Side-chain changes in a minibinder against a FeoA family protein

A leucine on one loop of the target, a FeoA family protein from Dictyoglomus, lay against two helices of a 94-residue minibinder at once. All structures and binding changes described here were predicted by computation, and none was observed in an experiment.

Target sequence: MIKKLIEMNKGQKGRVVAIRGGRGKILRLAEMGITPGEEVILLQKSLGPVIIKVKDTNLALGKGLAESILVEVGENGKN

Starting binder sequence: NNPEENFKVAYDEGKSPPDNYLGIIVQIIKIVLGLSPKEMEKMFKNMRKEIKKAKTRKERIKVFKKYTKKLSKKIRKLLFKVLKLMIKKIEEEQ

Predicted complex (target, then binder):
Amino acid sequence: MIKKLIEMNKGQKGRVVAIRGGRGKILRLAEMGITPGEEVILLQKSLGPVIIKVKDTNLALGKGLAESILVEVGENGKN
Amino acid sequence: NNPEENFKVAYDEGKSPPDNYLGIIVQIIKIVLGLSPKEMEKMFKNMRKEIKKAKTRKERIKVFKKYTKKLSKKIRKLLFKVLKLMIKKIEEEQ
């Protein structure tokens, strides 16, 4: 199932499928390790900004960047 | 067994409103200090009020130091960079 990163639940794993937006956003996120195929875990999404875990790094994303990311969530029965 | 202090922040190229930067700061504090969701929301509201009441950059930095005193130097440095962006946006709106 494909959804926006901001629609993930706290603790849910997903894999980046696409980044919607201009080339600037794509490059900015790629510099931080967010590219198609990368696995992310949603840690926090209250207050507008989003905190995700990518490998061993906790990455805080401003709301605008977070809204640009599409993820695929797996069927592993994640709750 | 989760004392991960490896944080990075992705800015929206300075286009975010001040509350977005404050939200980043408070959410990182929540994760590092293990605050409850209610404690996080209370901190956000209180810190927002104190920063809006402050009239100078120096006063806003004092508010920041008050709320970040328990954090490691590494995390305080990271969050201070975010605070400077927040202050810059507040000053541009005045």

That leucine was target L47, and binder V26, Q27, M40 and F44 gathered around it. The binder's first strand also paired with the target, backbone to backbone, along target N58, A60 and G62, and the binder loop that followed reached target R28 and L65. Each mutant was compared with its parent, the best design up to that point, and a change was carried forward only if it improved on that parent.

The first mutant changed K to M at position 30, in the binder's first helix, where the lysine rested against target Q44 and near the like charge of target K10. The resulting complex was predicted to be looser than the parent's. The mutant could not be placed reliably on the target. Removing a repulsion sounds helpful, but the lysine's polar tip may have suited the neighboring glutamine better than methionine did.

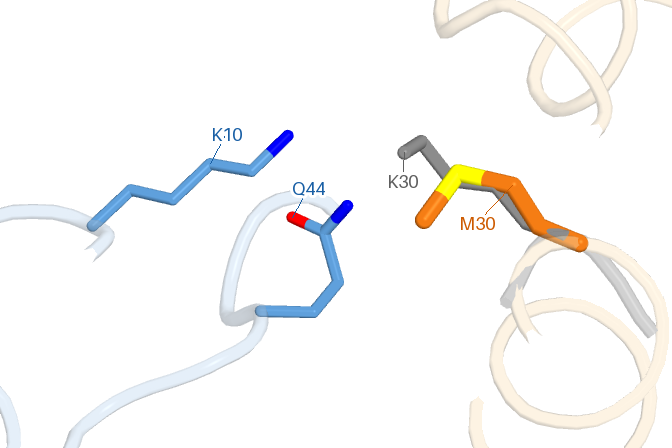
K to M at position 30, with the old side chain in gray, the new one in orange, and target K10 and Q44 in blue. These views use one predicted model apiece and draw its polar contacts as dashes; the discussion ignores those that don't recur across predictions.

In the second helix, M to F at position 40 replaced a side chain lying against target S46 and L47. The computed call was that binding went down. No dependable pose emerged, though a rigid ring plausibly fitted this loop less well than a methionine, which can bend around its neighbors.

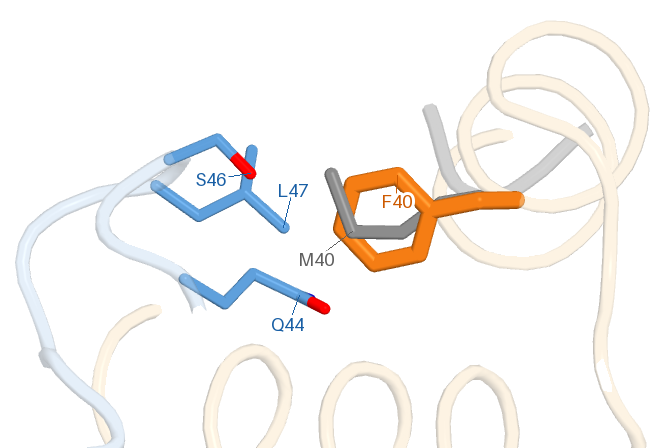
M to F at position 40, beside target Q44, S46 and L47.

One residue along, E to K at position 41 reversed the charge of a glutamate that only grazed target L47. After this change the binder was predicted to bind more tightly, and the mutant became the parent. The lysine had no lasting contact with the target, but binder Q27 gained a hydrogen bond to the backbone of target L47. The benefit was probably indirect, perhaps through how the helices settled.

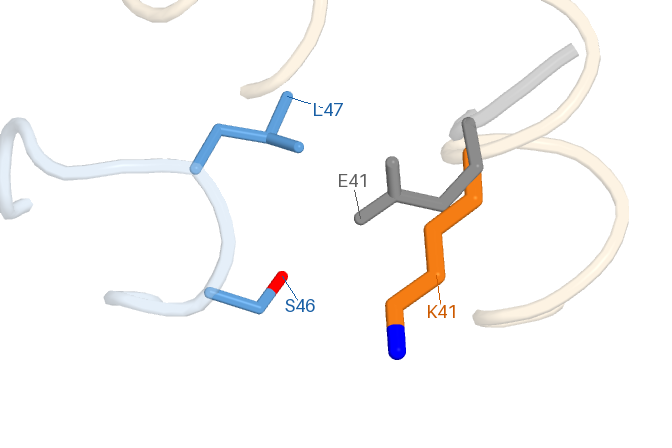
E to K at position 41, with target S46 and L47.

K to P at position 30 again replaced the lysine beside target Q44 and K10. The modelled complex was far looser than the parent's, and its arrangement was uncertain. Proline lacks the backbone hydrogen that a helix uses for bonding, so it likely added helix distortion to the loss of the lysine.

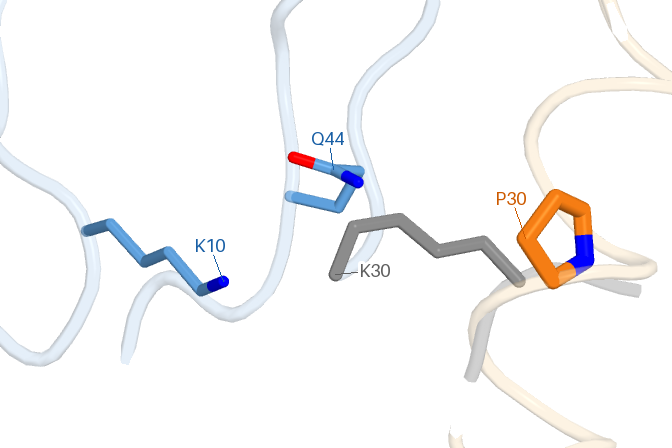
K to P at position 30, laid onto the parent's pose near target K10 and Q44.

On the binder's strand, N to W at position 6 replaced an asparagine that hydrogen-bonded to the backbone of target D56, leaned on T57 and paired its backbone with N58. The prediction was that binding fell sharply. No trustworthy placement was found. Tryptophan probably could not reproduce the small amide's hydrogen bond, and its bulk may have hindered strand pairing.

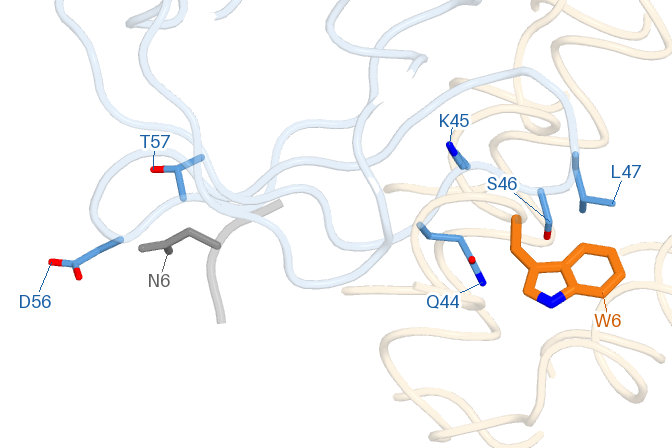
N to W at position 6, overlaid on the parent's pose, with target Q44 to L47, D56 and T57.

F to W at position 44 enlarged a ring in the second helix that sat against target L47. Afterward the binder was expected to bind about as before, so the parent stayed. Tryptophan kept the contact with the leucine, and binder D12 picked up one with target G64. There seemed to be room for a larger aromatic group, but little reward for it.

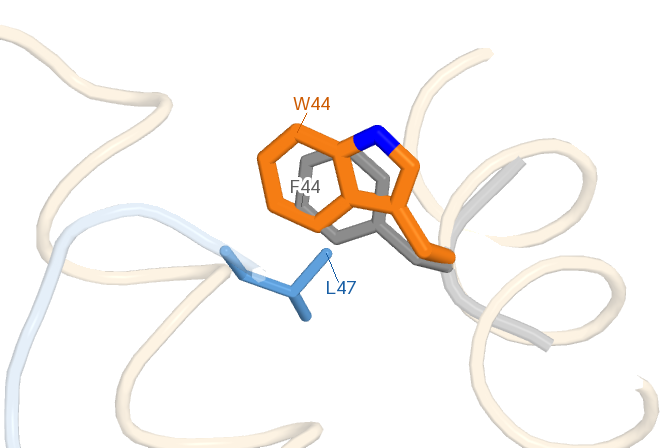
F to W at position 44, next to target L47.

N to T at position 6 put a short, branched residue in place of the asparagine that met target D56, T57 and N58. This complex was computed to be looser than the parent's. Threonine preserved the backbone pairing with target N58 but lost both the bond to D56 and the contact with T57. Being polar was apparently not enough without asparagine's reach and geometry.

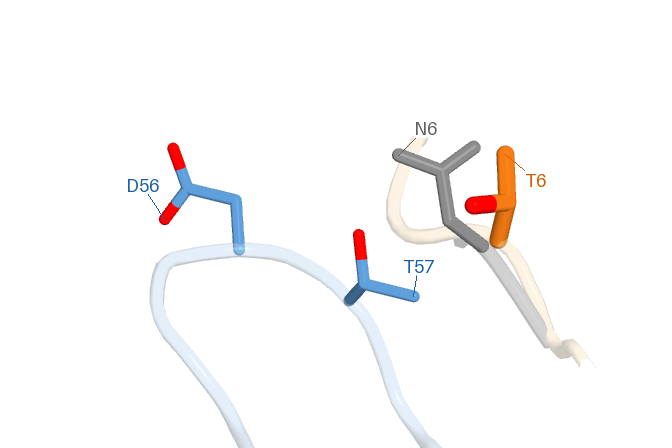
N to T at position 6, with target D56 and T57.

N to L at position 6 exchanged the same asparagine, with its bond to target D56, for a nonpolar residue of similar size. Here the call was a steep drop in predicted binding. The pose was unresolved, but leucine's side chain cannot form hydrogen bonds, and all three replacements suggested that the amide itself mattered.

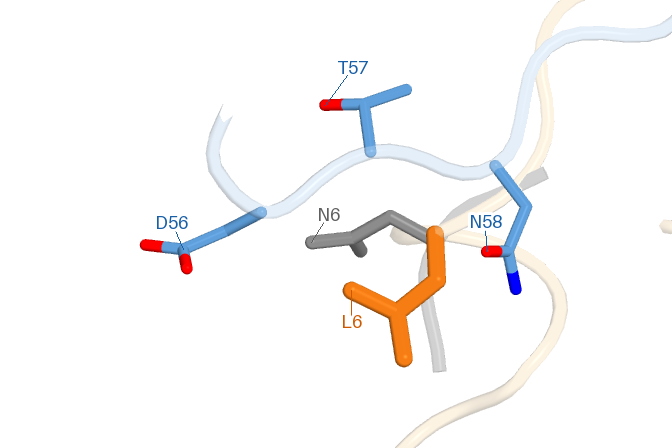
N to L at position 6, alongside target D56, T57 and N58.

In the loop after the strand, D to K at position 12 replaced an aspartate in light contact with target R28, G64 and L65. With this change the binder was predicted to bind far more loosely. It had no well-defined position on the target. A longer, positive side chain may have been repelled by target R28, and it could not accept hydrogen bonds as aspartate can.

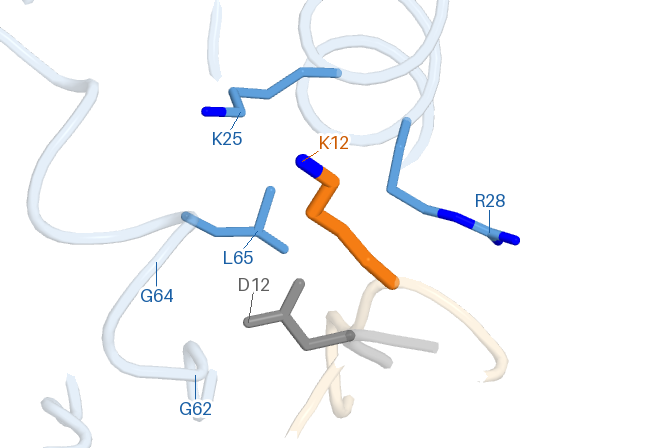
D to K at position 12, among target K25, R28, G62, G64 and L65.

Next door, E to P at position 13 removed a glutamate that brushed target R28. The complex bearing proline was expected to be much looser than the parent's. Its geometry could not be established. Losing a negative charge near the arginine was one likely cost, and proline may also have forced the loop into an unsuitable shape.

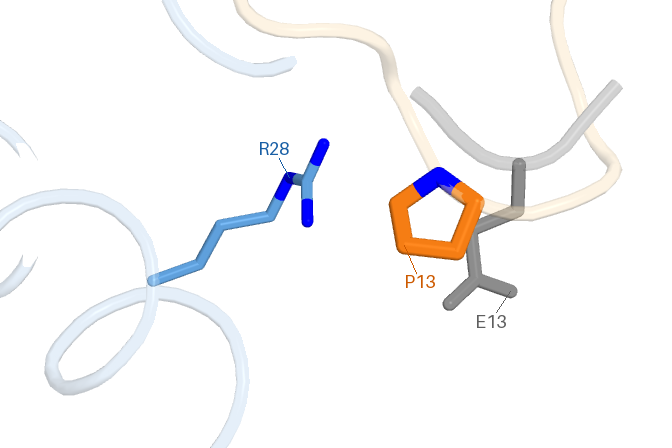
E to P at position 13, near target R28.

E to W at position 13 swapped that same glutamate at the edge of target R28 for a large aromatic residue. The modelled verdict was that binding went down. Tryptophan did lie against the arginine, but the added contact apparently failed to repay the lost charge attraction, a loss it shared with proline.

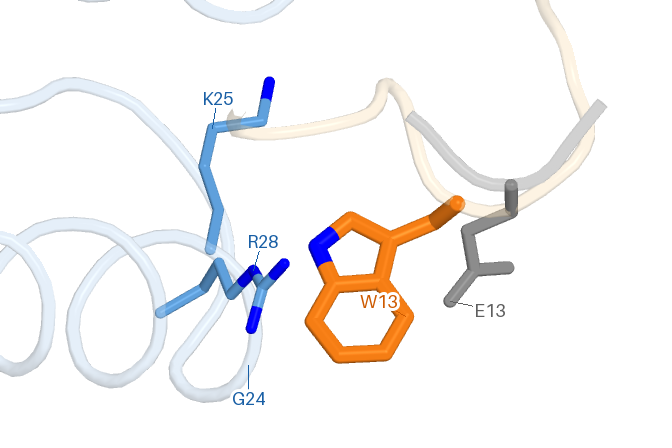
E to W at position 13, with target G24, K25 and R28.

P to D at position 37, in the second helix, replaced a proline that had no consistent contact with the target. After the change the binder was computed to bind more tightly, and this mutant, which also carried K41, became the parent. The aspartate formed a salt bridge with target K10, and binder K30 gained a hydrogen bond to target Q44. The new negative charge probably helped both by attracting the target's lysine and by easing its repulsion of binder K30.

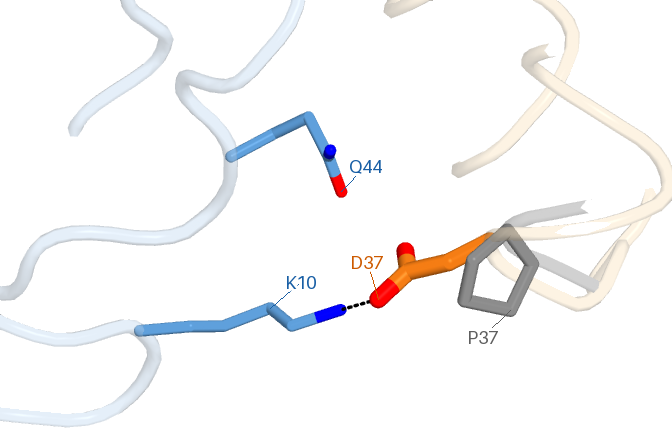
P to D at position 37, with target K10 and Q44.

In the first helix, N to V at position 20 altered a residue that skimmed target P49 and K63. The predicted complex was looser than the parent's. Valine kept only a faint contact with target P49, while target Q44 lost its hydrogen bond with binder K30 and gained one with binder D37. These shifts did not clearly explain the result, though valine's modest tendency to form helices may have contributed.

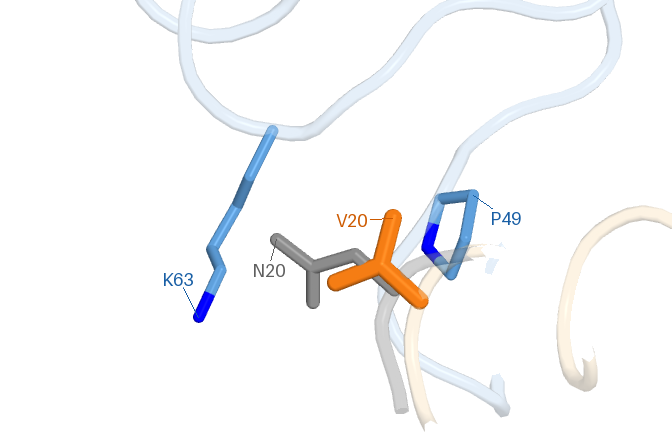
N to V at position 20, beside target P49 and K63.

Y to V at position 11 shrank a loop residue that made only glancing contact with target R28, G62 and L65. The computed call was that binding went up, and V11 joined D37 and K41 in the parent. The valine's backbone hydrogen-bonded to target R28. Binder F7 now met target I51, and binder D12 settled against target G62 and bonded to the backbone of target K63. Since tyrosine had made a backbone bond to that arginine in the starting design, valine's likely contribution was to let the strand and loop sit closer.

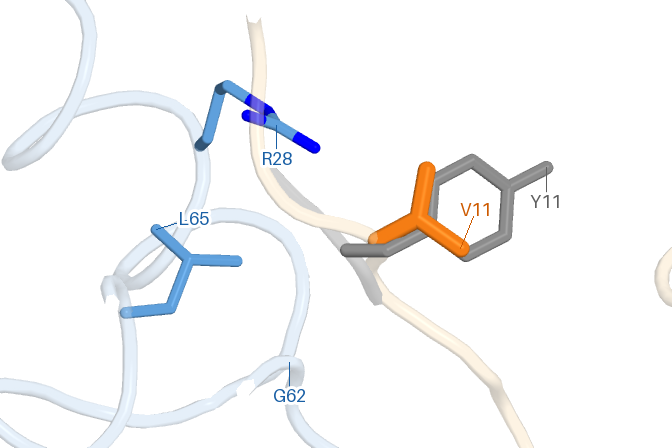
Y to V at position 11, with target R28, G62 and L65.

Within the strand, V to W at position 9 replaced a compact side chain resting on target A60. The changed binder was predicted to hold the target far more loosely. No reliable bound structure resulted. Valine suits strands well, and tryptophan was probably too large for the space beside the paired backbones.

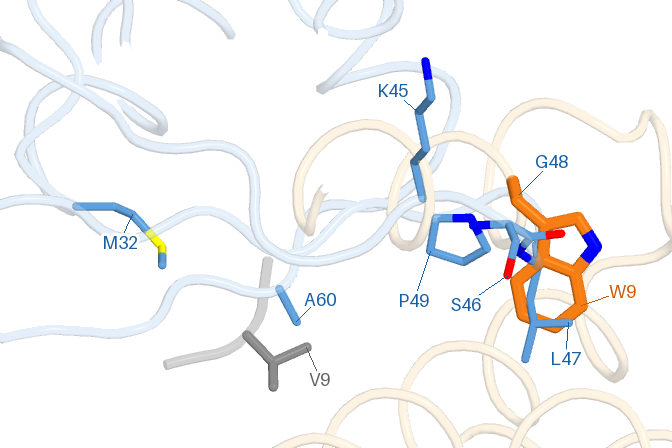
V to W at position 9, superimposed on the parent's pose, with target M32, K45 to P49, and A60.

K to F at position 8 replaced a lysine that lay along target M32, T57 and L59 while its backbone paired with N58 and A60. The modelled complex was much looser than the parent's. Phenylalanine kept the pairing and the contact with target T57 but lost M32 and L59. Binder F7 also lost target I51, and binder D12 lost its contacts with target G62 and K63. Lysine's flexible hydrocarbon stem seemingly followed this surface in a way that a flat ring could not.

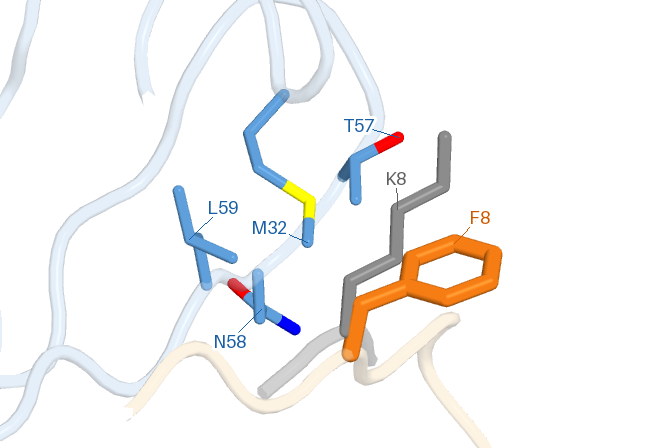
K to F at position 8, with target M32, T57, N58 and L59.

F to L at position 44 traded the ring beside target L47 for a smaller aliphatic group. The prediction was that binding went down. Leucine still touched target L47, but binder F7 parted from target I51 and binder E13 from target R28. Given that tryptophan had been tolerated, a broad aromatic face here may have helped keep the whole binder seated.

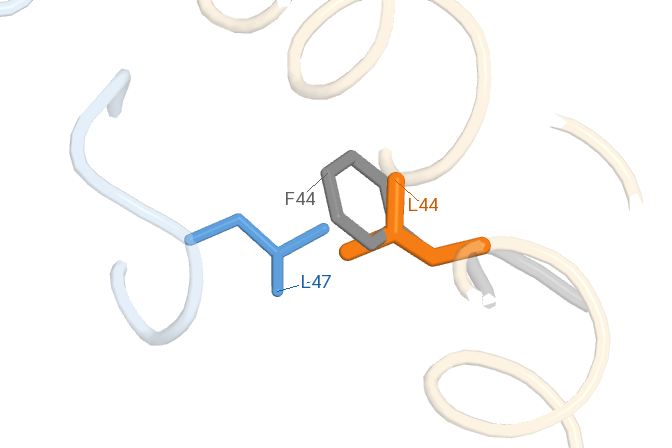
F to L at position 44, next to target L47.

The best design overall combined Y to V at position 11, P to D at position 37 and E to K at position 41. It was predicted to bind far better than the starting design, and its interface was modelled with confidence.

Final binder sequence: NNPEENFKVAVDEGKSPPDNYLGIIVQIIKIVLGLSDKEMKKMFKNMRKEIKKAKTRKERIKVFKKYTKKLSKKIRKLLFKVLKLMIKKIEEEQ

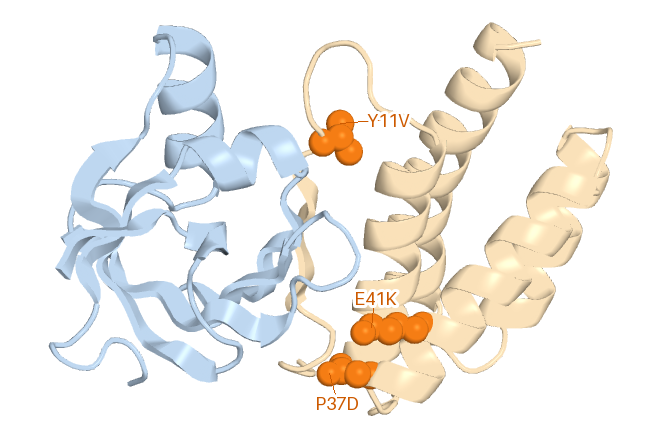
The whole final complex, with the target in pale blue, the binder in pale orange, and side chains that differ from the start as orange spheres.

Taken together, the predictions favored a binder whose strand paired with target N58, A60 and G62 and carried closely fitting side chains. These were an asparagine at position 6 to reach the backbone of target D56, a long, flexible lysine at 8 across target M32 and L59, and a compact valine at 9. In the following loop they favored valine over tyrosine at 11, and acidic residues at 12 and 13. In the final model, binder D12 hydrogen-bonded to the backbone of target K63, G64 and L65, and binder E13 formed a salt bridge with target R28.

On the helices, the favored design held target L47 with a pliable methionine at 40 and an aromatic ring at 44, supported by binder V26 and Q27, which were never varied. Lysine at 30 and aspartate at 37 suited target Q44 and K10, and lysine was preferred to glutamate at 41. What the predictions argued against was bulky rings at positions 6, 8, 9 and 40, proline at 13 or 30, a positive charge at 12, and trading the polar residues at 6, 13, 20 or 30 for hydrophobic ones.